Mutating a nanobody against a bacterial DUF4258 protein

The target was a bacterial DUF4258 domain-containing protein: MKIKFSFHAIERIKERGIEKSIIFDAIASPDKMETSSVKSDRFLFKKIYFNLQHKRDHLLIIVCEKEEDVLKVITIIDTSKISKHF

The starting nanobody, numbered sequentially along the chain: QVQLVESGGGLVQAGGSLRLSCAASGRISSYLAMGWFRQAPGKERDIVAAILNGDDDPYYADSVKGRFTISRDNAKNTVYLQMNSLKPEDTAVYYCNAARLDARTGKFYSSWGQGTQVTVSS

This is the structural model for those sequences.
């Protein structure tokens, strides 16, 4: 299966200042990976990381949709509310 | 489920080179991602280099850019890490990782090799 980033996802990563190391780490070694019960082609890669700007742990969620043999990163979510979203 | 076996580690002098290999039990051409991580004593495991399937631009950590090259041979189901201009700070156990998503079941697998020691002496 291939993975590709949408233009929107690339811009969101840039806007939030998420380092590439954290993105690649979340895809290769997520703390949790979930599928949506409502949308079966949607996949969530979840990684807890230390955010240097805010000086606290954040949860990175990489939101993907499967389209044929491609997993498309459609957006990312970066939140300090770990227990609510993990 | 996926077995990964690293090899090629050893003791080398600073400035030297090593090539690590990671042999996989499955078809690496179907994997979502493959990469190399390393862990020095008392430190967390850090990403070194990675290949995403469908992306021809490998990721490298800043500390290894220009010195290390990740590659794969799909026919041999093997991922390589060519390490040139080695420095003492490259001393670590190096681990291969493979990520696979079964799109039919939604099951995700992140598999690790046993690790191979690289020691760089001054």
């Amino acid at each position: 299966m291939k993975i590709k980033f949408s233009f929107h996802a690339i811009e969101r990563i840039k806007e939030r200042g998420i380092e590439k190391s954290i993105i690649f780490d979340a895809i290769a070694s997520p703390d949790k990976m979930e599928t949506s019960s409502v949308k079966s082609d949607r996949f969530l890669f979840k990684k807890i990381y230390f955010n240097l700007q805010h000086k606290r742990d954040h949860l990175l969620i990489i939101v993907c949709e499967k389209e044929e043999d491609v997993l498309k990163v459609i957006t990312i979510i970066d939140t300090s509310k770990i227990s609510k979203h993990f | 489920q996926v077995q990964l076996v690293e090899s090629g580690g050893g003791l080398v002098q600073a400035g030297g080179s090593l090539r690590l290999s990671c042999a996989a039990s499955g078809r690496i051409s179907s994997y979502l991602a493959m990469g190399w991580f390393r862990q020095a004593p008392g430190k967390e495991r850090d990403i070194v280099a990675a290949i995403l399937n469908g992306d021809d631009d490998p990721y490298y950590a800043d500390s290894v850019k220009g010195r290390f090259t990740i590659s794969r041979d799909n026919a041999k189901n093997t991922v390589y890490l060519q390490m040139n201009s080695l420095k003492p700070e490259d001393t670590a156990v190096y681990y291969c990782n493979a990520a696979r998503l079964d799109a039919r079941t939604g099951k995700f697998y992140s598999s690790w090799g046993q690790g191979t020691q690289v020691t760089v002496s001054s």

All structures and binding outcomes here are in silico predictions, not measurements.

The first step was N53Q/N97P/A99L/L101I. The binder's N53 hydrogen-bonded to the backbone of target M1 and I3, A99 and more faintly N97 met target A28, and L101 lay against target F43 and L71. The predicted binding outlook was strongly negative. No reliable pose emerged, though proline may have disturbed the strand leading into CDR3.

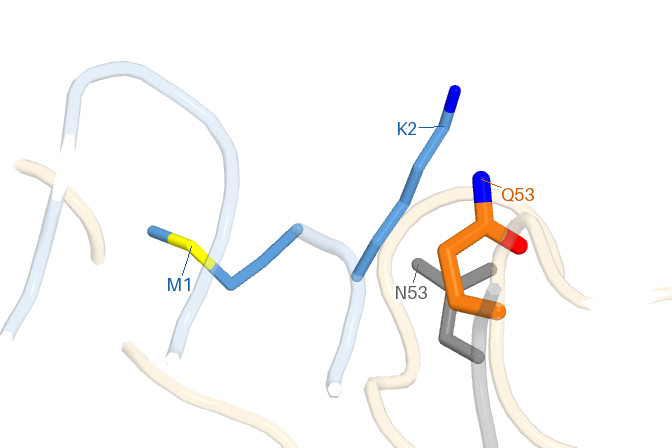
N53Q beside target M1 and K2, with the old side chain gray, the new one orange and target residues blue. Here and below, any dashes link polar atoms that lie close in one sampled model; the text counts only contacts that most of the models share.

N53F/G54Q/N97M/A99Y revisited three of those positions and added G54, which grazed target K2, I3 and K4. The prediction was a steep regression from the starting design, again without a trustworthy pose. Both steps had enlarged A99, so space near target A28 may be limited.

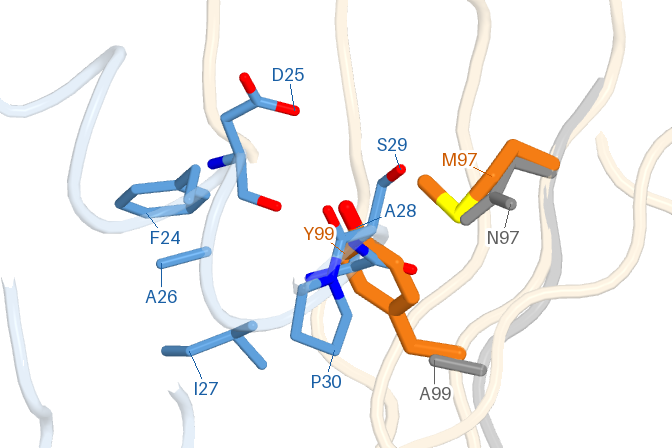
A99Y and N97M laid onto the earlier pose, near target F24 through P30.

Next came L52E/L101G/G106A/S110N. L52 sat among target I3, F5, F24 and I27, L101 covered target F43 and L71, G106 skimmed the surface, and S110 bonded to the backbone of target A28. The set seemed to diminish predicted affinity severely, leaving the pose uncertain. Trading one leucine for a charge and another for glycine plausibly removed much of the hydrophobic grip.

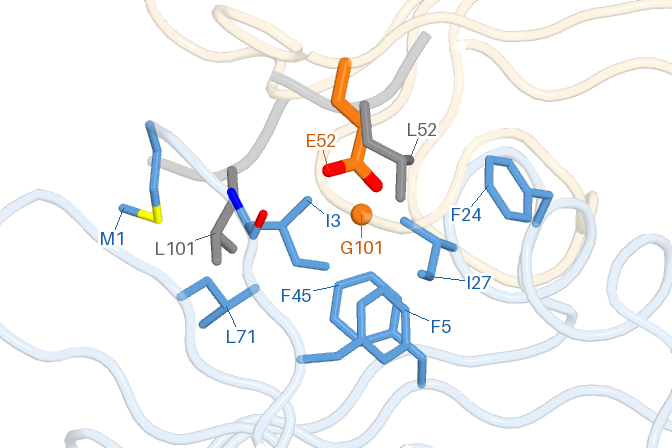
L52E and L101G laid onto the earlier pose, among target I3, F5, F24, I27, F45 and L71.

G106N changed a single CDR3 glycine that only brushed target M33, T35 and F43. Versus the starting design, it was predicted to bind better, and it became the working design. The asparagine rested on target F43 and hydrogen-bonded to target K66, which also gained a bond to the backbone of binder A103. An amide probably suits this spot because it can lie against a ring while engaging a polar neighbor.

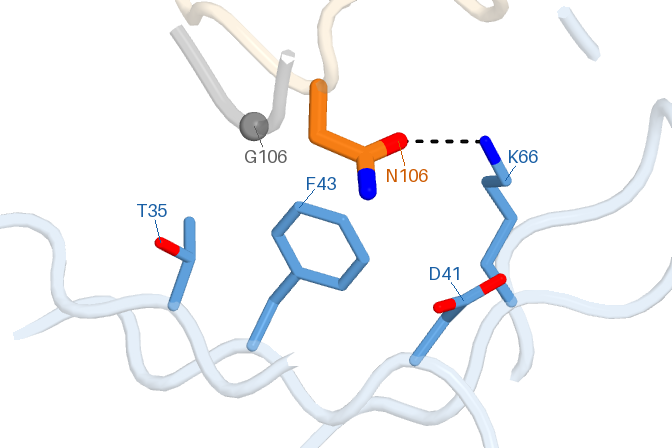
G106N with target T35, D41, F43 and K66.

In A33I/A103S, binder A33 had no steady contact, while A103 held that backbone bond to target K66. Once introduced, the pair improved modelled binding and was carried forward. S103 kept the bond, and I33 reached target F24, I27 and A28, although binder L32 and A50 lost some contacts. Filling hydrophobic space beside the target helix is the likelier explanation, but neither mutation was tested alone.

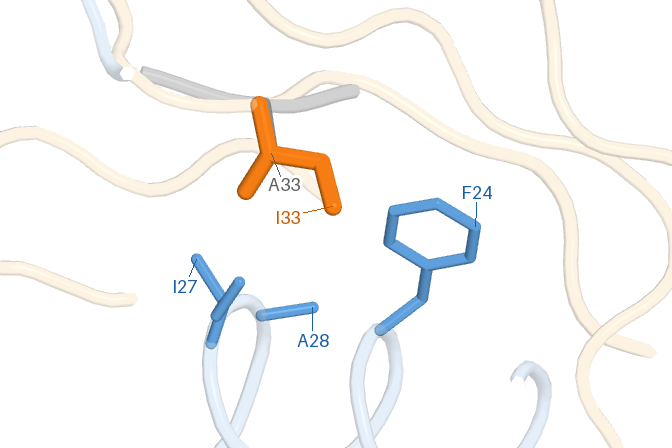
A33I with target F24, I27 and A28.

L32I altered a CDR1 leucine that now touched target M1 and L71. Its predicted outlook was neutral, and it was not kept. Isoleucine retained target M1 and swapped L71 for I3, I27 and F45, apparently exchanging one adequate hydrophobic fit for another.

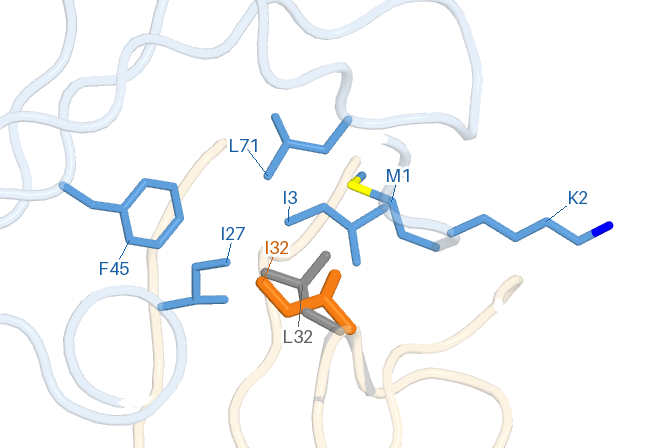
L32I among target M1, I3, I27, F45 and L71.

S30P/L32P/L52F/F108H involved S30, backbone-bonded to target M1, its neighbor L32, L52 on target I3 and F24, and F108 on target P30, M33 and F45. This was computed as a major regression from the working design, with no dependable pose. Prolines lack a backbone NH and may have distorted CDR1, while histidine is rather polar for the patch under F108.

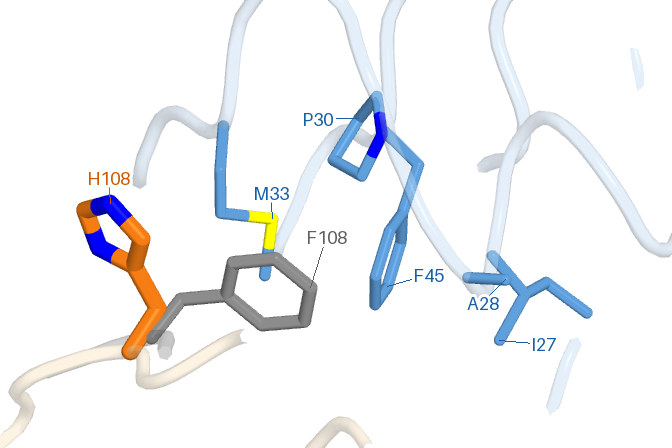
F108H laid onto the earlier pose, near target I27, A28, P30, M33 and F45.

Y59T/L101N replaced a tyrosine lying along target K20, S21 and F24 and the leucine on target M1, F43 and L71. The pair appeared to cut predicted affinity sharply, and the complex could not be placed with confidence. Asparagine is close to leucine in size, so its polarity in an oily site was a reasonable suspect.

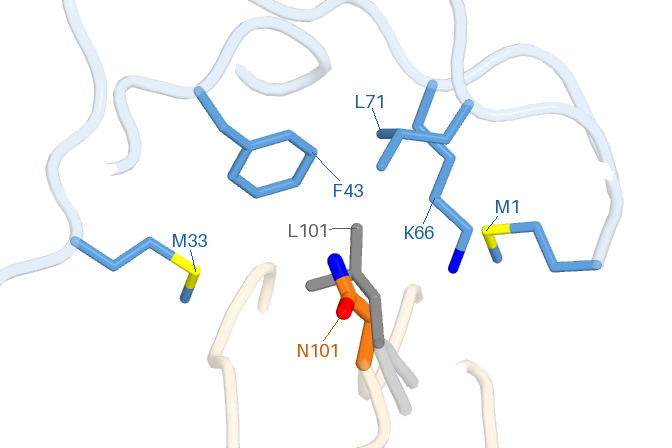
L101N with target M1, M33, F43, K66 and L71.

I33L/N106W/F108Y/S110M changed I33 on the target helix, N106 at target F43 and K66, F108 on its hydrophobic patch, and S110 at the target A28 backbone. Against the working design, it was expected to bind worse. W106 spread across more surface and Y108 bonded to the backbone of target I27 and A28. However, L33 lost target F24, and the hydrogen bonds from positions 106 and 110 vanished, which may have outweighed those gains.

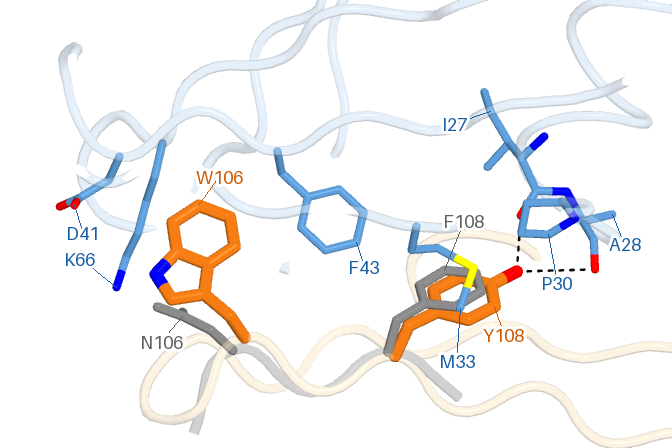
F108Y and N106W with target I27, A28, P30, M33, D41, F43 and K66.

I33T/Y59F/N106I/F108W returned to three of those sites, plus Y59 along target K20, S21 and F24. These mutations badly impaired modelled binding. F59 kept the tyrosine's contacts and W108 added target I27, but T33 hardly reached the helix and I106 could not hydrogen-bond to target K66. Those losses, along with the binder's S30 backbone bond, were plausible causes.

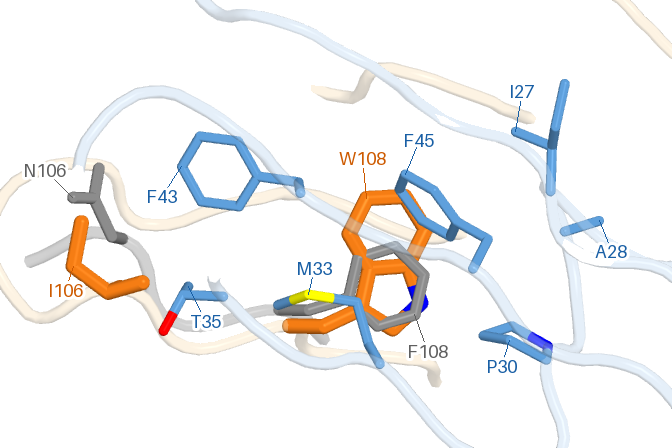
F108W and N106I with target I27, A28, P30, M33, T35, F43 and F45.

Y31I/L32I/Y59V/L101I replaced Y31, which grazed target M1, L32 on target M1 and L71, Y59 on the helix, and L101 on target M1, F43 and L71. The predicted outlook was positive, and all four joined the working design. V59 and I101 preserved their predecessors' contacts, I32 traded target L71 for I27 and F45, and I31 remained peripheral. The backbone bond to target M1 moved from binder S30 to S29, and framework residues F37 and I47 gained contacts. Compact branched side chains may have seated the binder better, though L32I alone had been neutral.

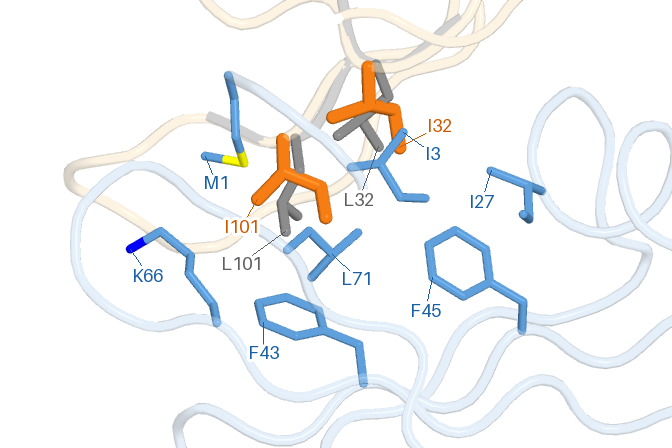
L101I and L32I among target M1, I3, I27, F43, F45, K66 and L71.

N106G/F108Y altered the asparagine, now bonded to both target D41 and K66, and the phenylalanine on target P30, M33 and F45. The prediction marked a regression from the working design. Y108 again found backbone partners, but G106 lost both hydrogen bonds and binder A99 left target A28. Undoing the earlier G106N gain probably contributed.

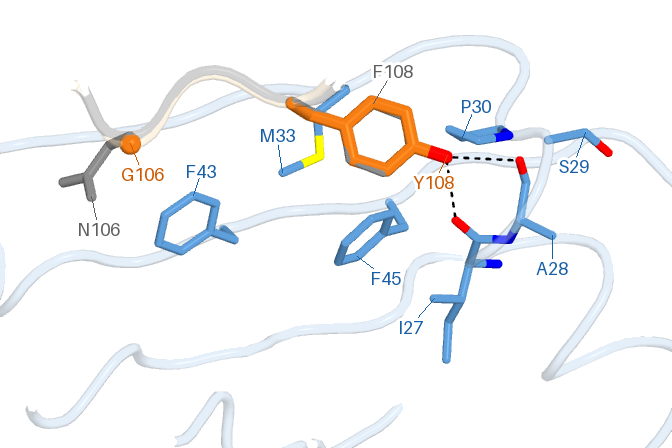
F108Y and N106G with target I27, A28, P30, M33, F43 and F45.

G54E/S103T changed a glycine just brushing target K2 and the serine whose backbone bonded to target K66. Together they seemed to lower predicted affinity. E54 formed no salt bridge with target K2, T103 lost the backbone bond, and binder I33, L52 and N53 each shed a contact. Both loops may have been nudged out of position.

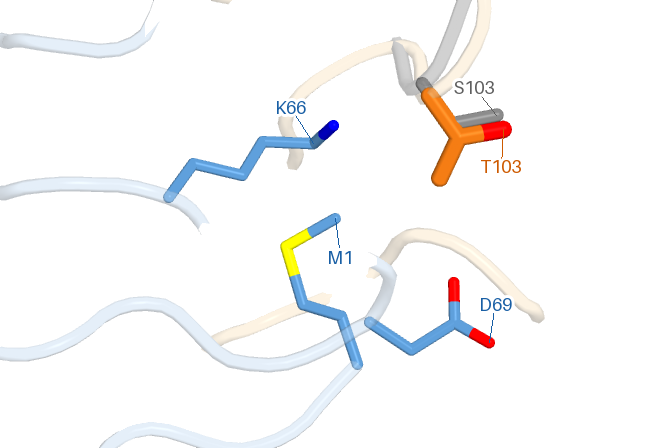
S103T near target M1, K66 and D69.

N53Y replaced the asparagine that touched target M1 and bonded to the backbone of target M1 and I3. It was predicted to bind about as well as the working design and was not adopted. Tyrosine lost the M1 contacts but kept the backbone pairing with I3, while binder I31 gained a backbone bond to M1. The main chain may matter more here than the side chain.

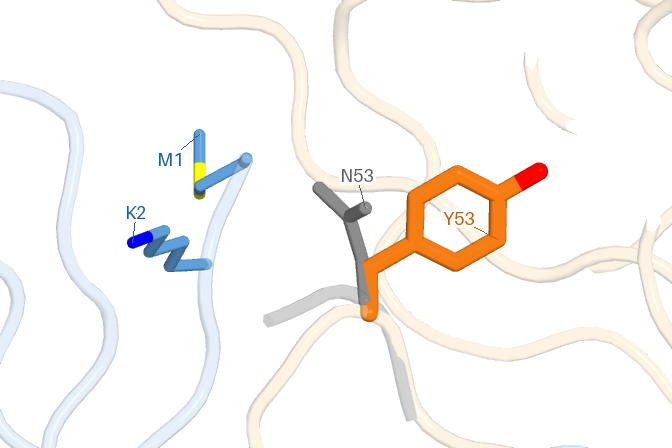
N53Y beside target M1 and K2.

L52Y/N106I changed the leucine on target I3, F5 and F24 and the asparagine linking target D41 and K66. In this binder, the pair greatly impaired computed binding. Y52 lost target F5, and I106 retained only target F43. Each site probably received unsuitable chemistry: a bulky, polar-tipped ring in a hydrophobic pocket, and a hydrocarbon between charged residues.

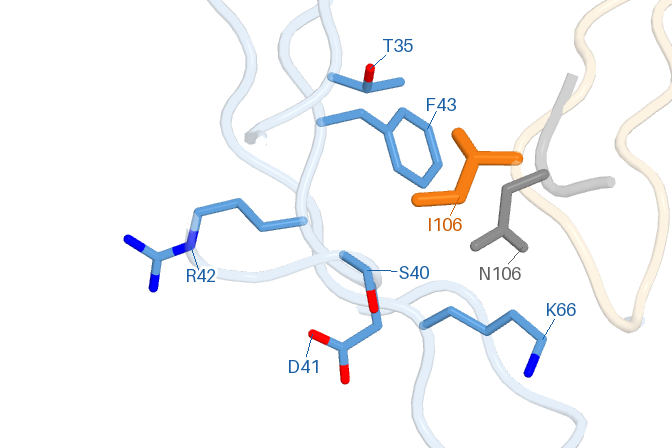
N106I with target T35, S40, D41, F43 and K66.

L52F changed that same pocket leucine by itself. The predicted outlook was negative. Phenylalanine kept all three contacts and added target I27, yet binder N53 lost its backbone pairing with target I3 and S103 lost its bond to target K66. The larger ring likely fit only by shifting the binder.

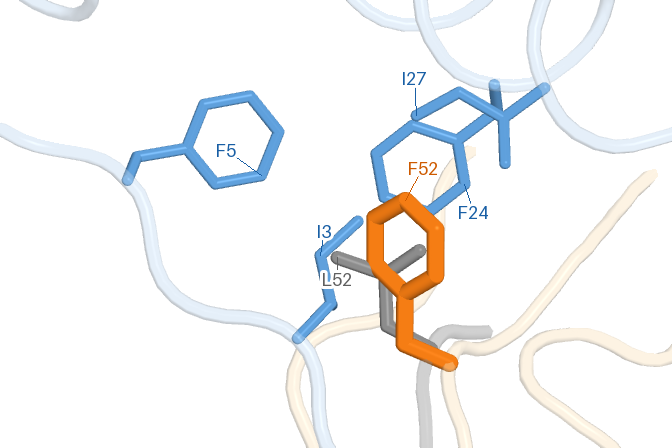
L52F among target I3, F5, F24 and I27.

S30I replaced a CDR1 serine that by now scarcely met target M1. It registered as a predicted regression from the working design. Isoleucine made no firmer contact, and the distant bond between binder S103 and target K66 disappeared. The local contacts did not explain the result.

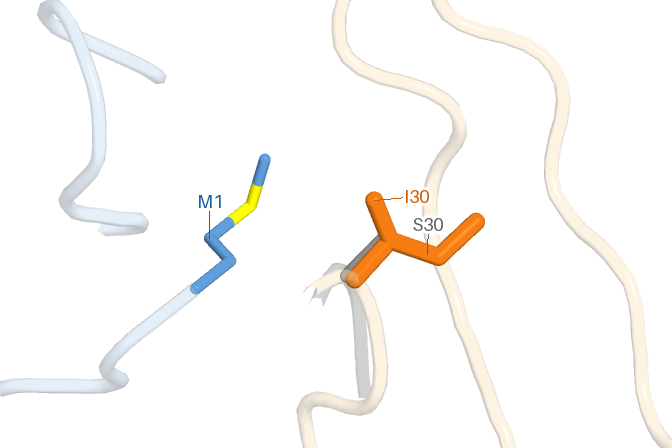
S30I beside target M1.

I32F/I33M/N53Y/V59Y changed I32 on target M1, I27 and F45, I33 and V59 along the target helix, and N53 at the target's first strand. The set seemed to leave predicted affinity intact and was not kept. M33 and Y59 on the binder reproduced the old contacts, Y53 held the backbone pairing, and F32 exchanged target F45 for I3 and L71. These positions apparently tolerated larger side chains, at least in combination.

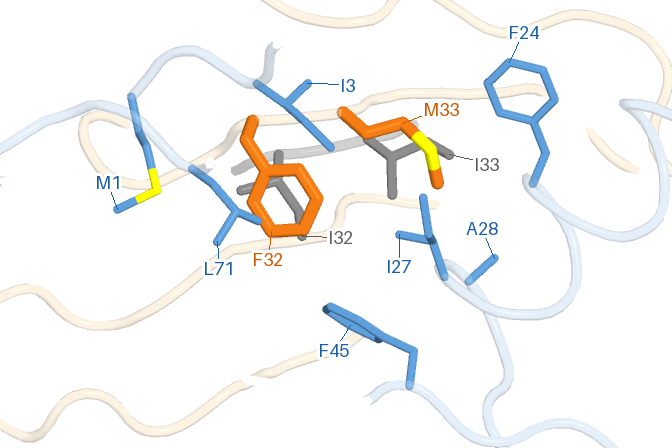
I32F and I33M among target M1, I3, F24, I27, A28, F45 and L71.

The best design carried Y31I/L32I/A33I/Y59V/L101I/A103S/G106N, had a confidently modelled interface, and was predicted to bind far better than the start: QVQLVESGGGLVQAGGSLRLSCAASGRISSIIIMGWFRQAPGKERDIVAAILNGDDDPVYADSVKGRFTISRDNAKNTVYLQMNSLKPEDTAVYYCNAARIDSRTNKFYSSWGQGTQVTVSS

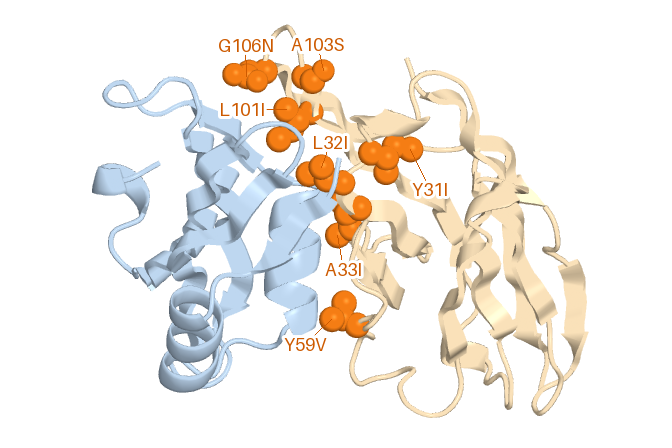
The final complex, with the target pale blue, the binder pale orange and side chains that differ from the start as orange spheres.

The predictions favor hydrophobic coverage of the target's F24, I27 and A28 and the neighboring I3, F5, F43, F45 and L71. On the binder, that means leucine at 52, a nonpolar residue such as isoleucine at 32 and 33, isoleucine or leucine at 101 and phenylalanine at 108, with valine sufficient at 59. Around this core, they favor asparagine at 106 for target D41 and K66, and intact hydrogen bonds from the backbones of 53 and 103 and from S110.

They disfavor aromatics at 52, isoleucine at 30 and loss of the amide at 106. Prolines, polar replacements in the core and bulk at 99 also look risky, though these appeared only alongside other mutations. Extra contacts were no guarantee of better predicted binding, especially when existing hydrogen bonds were lost.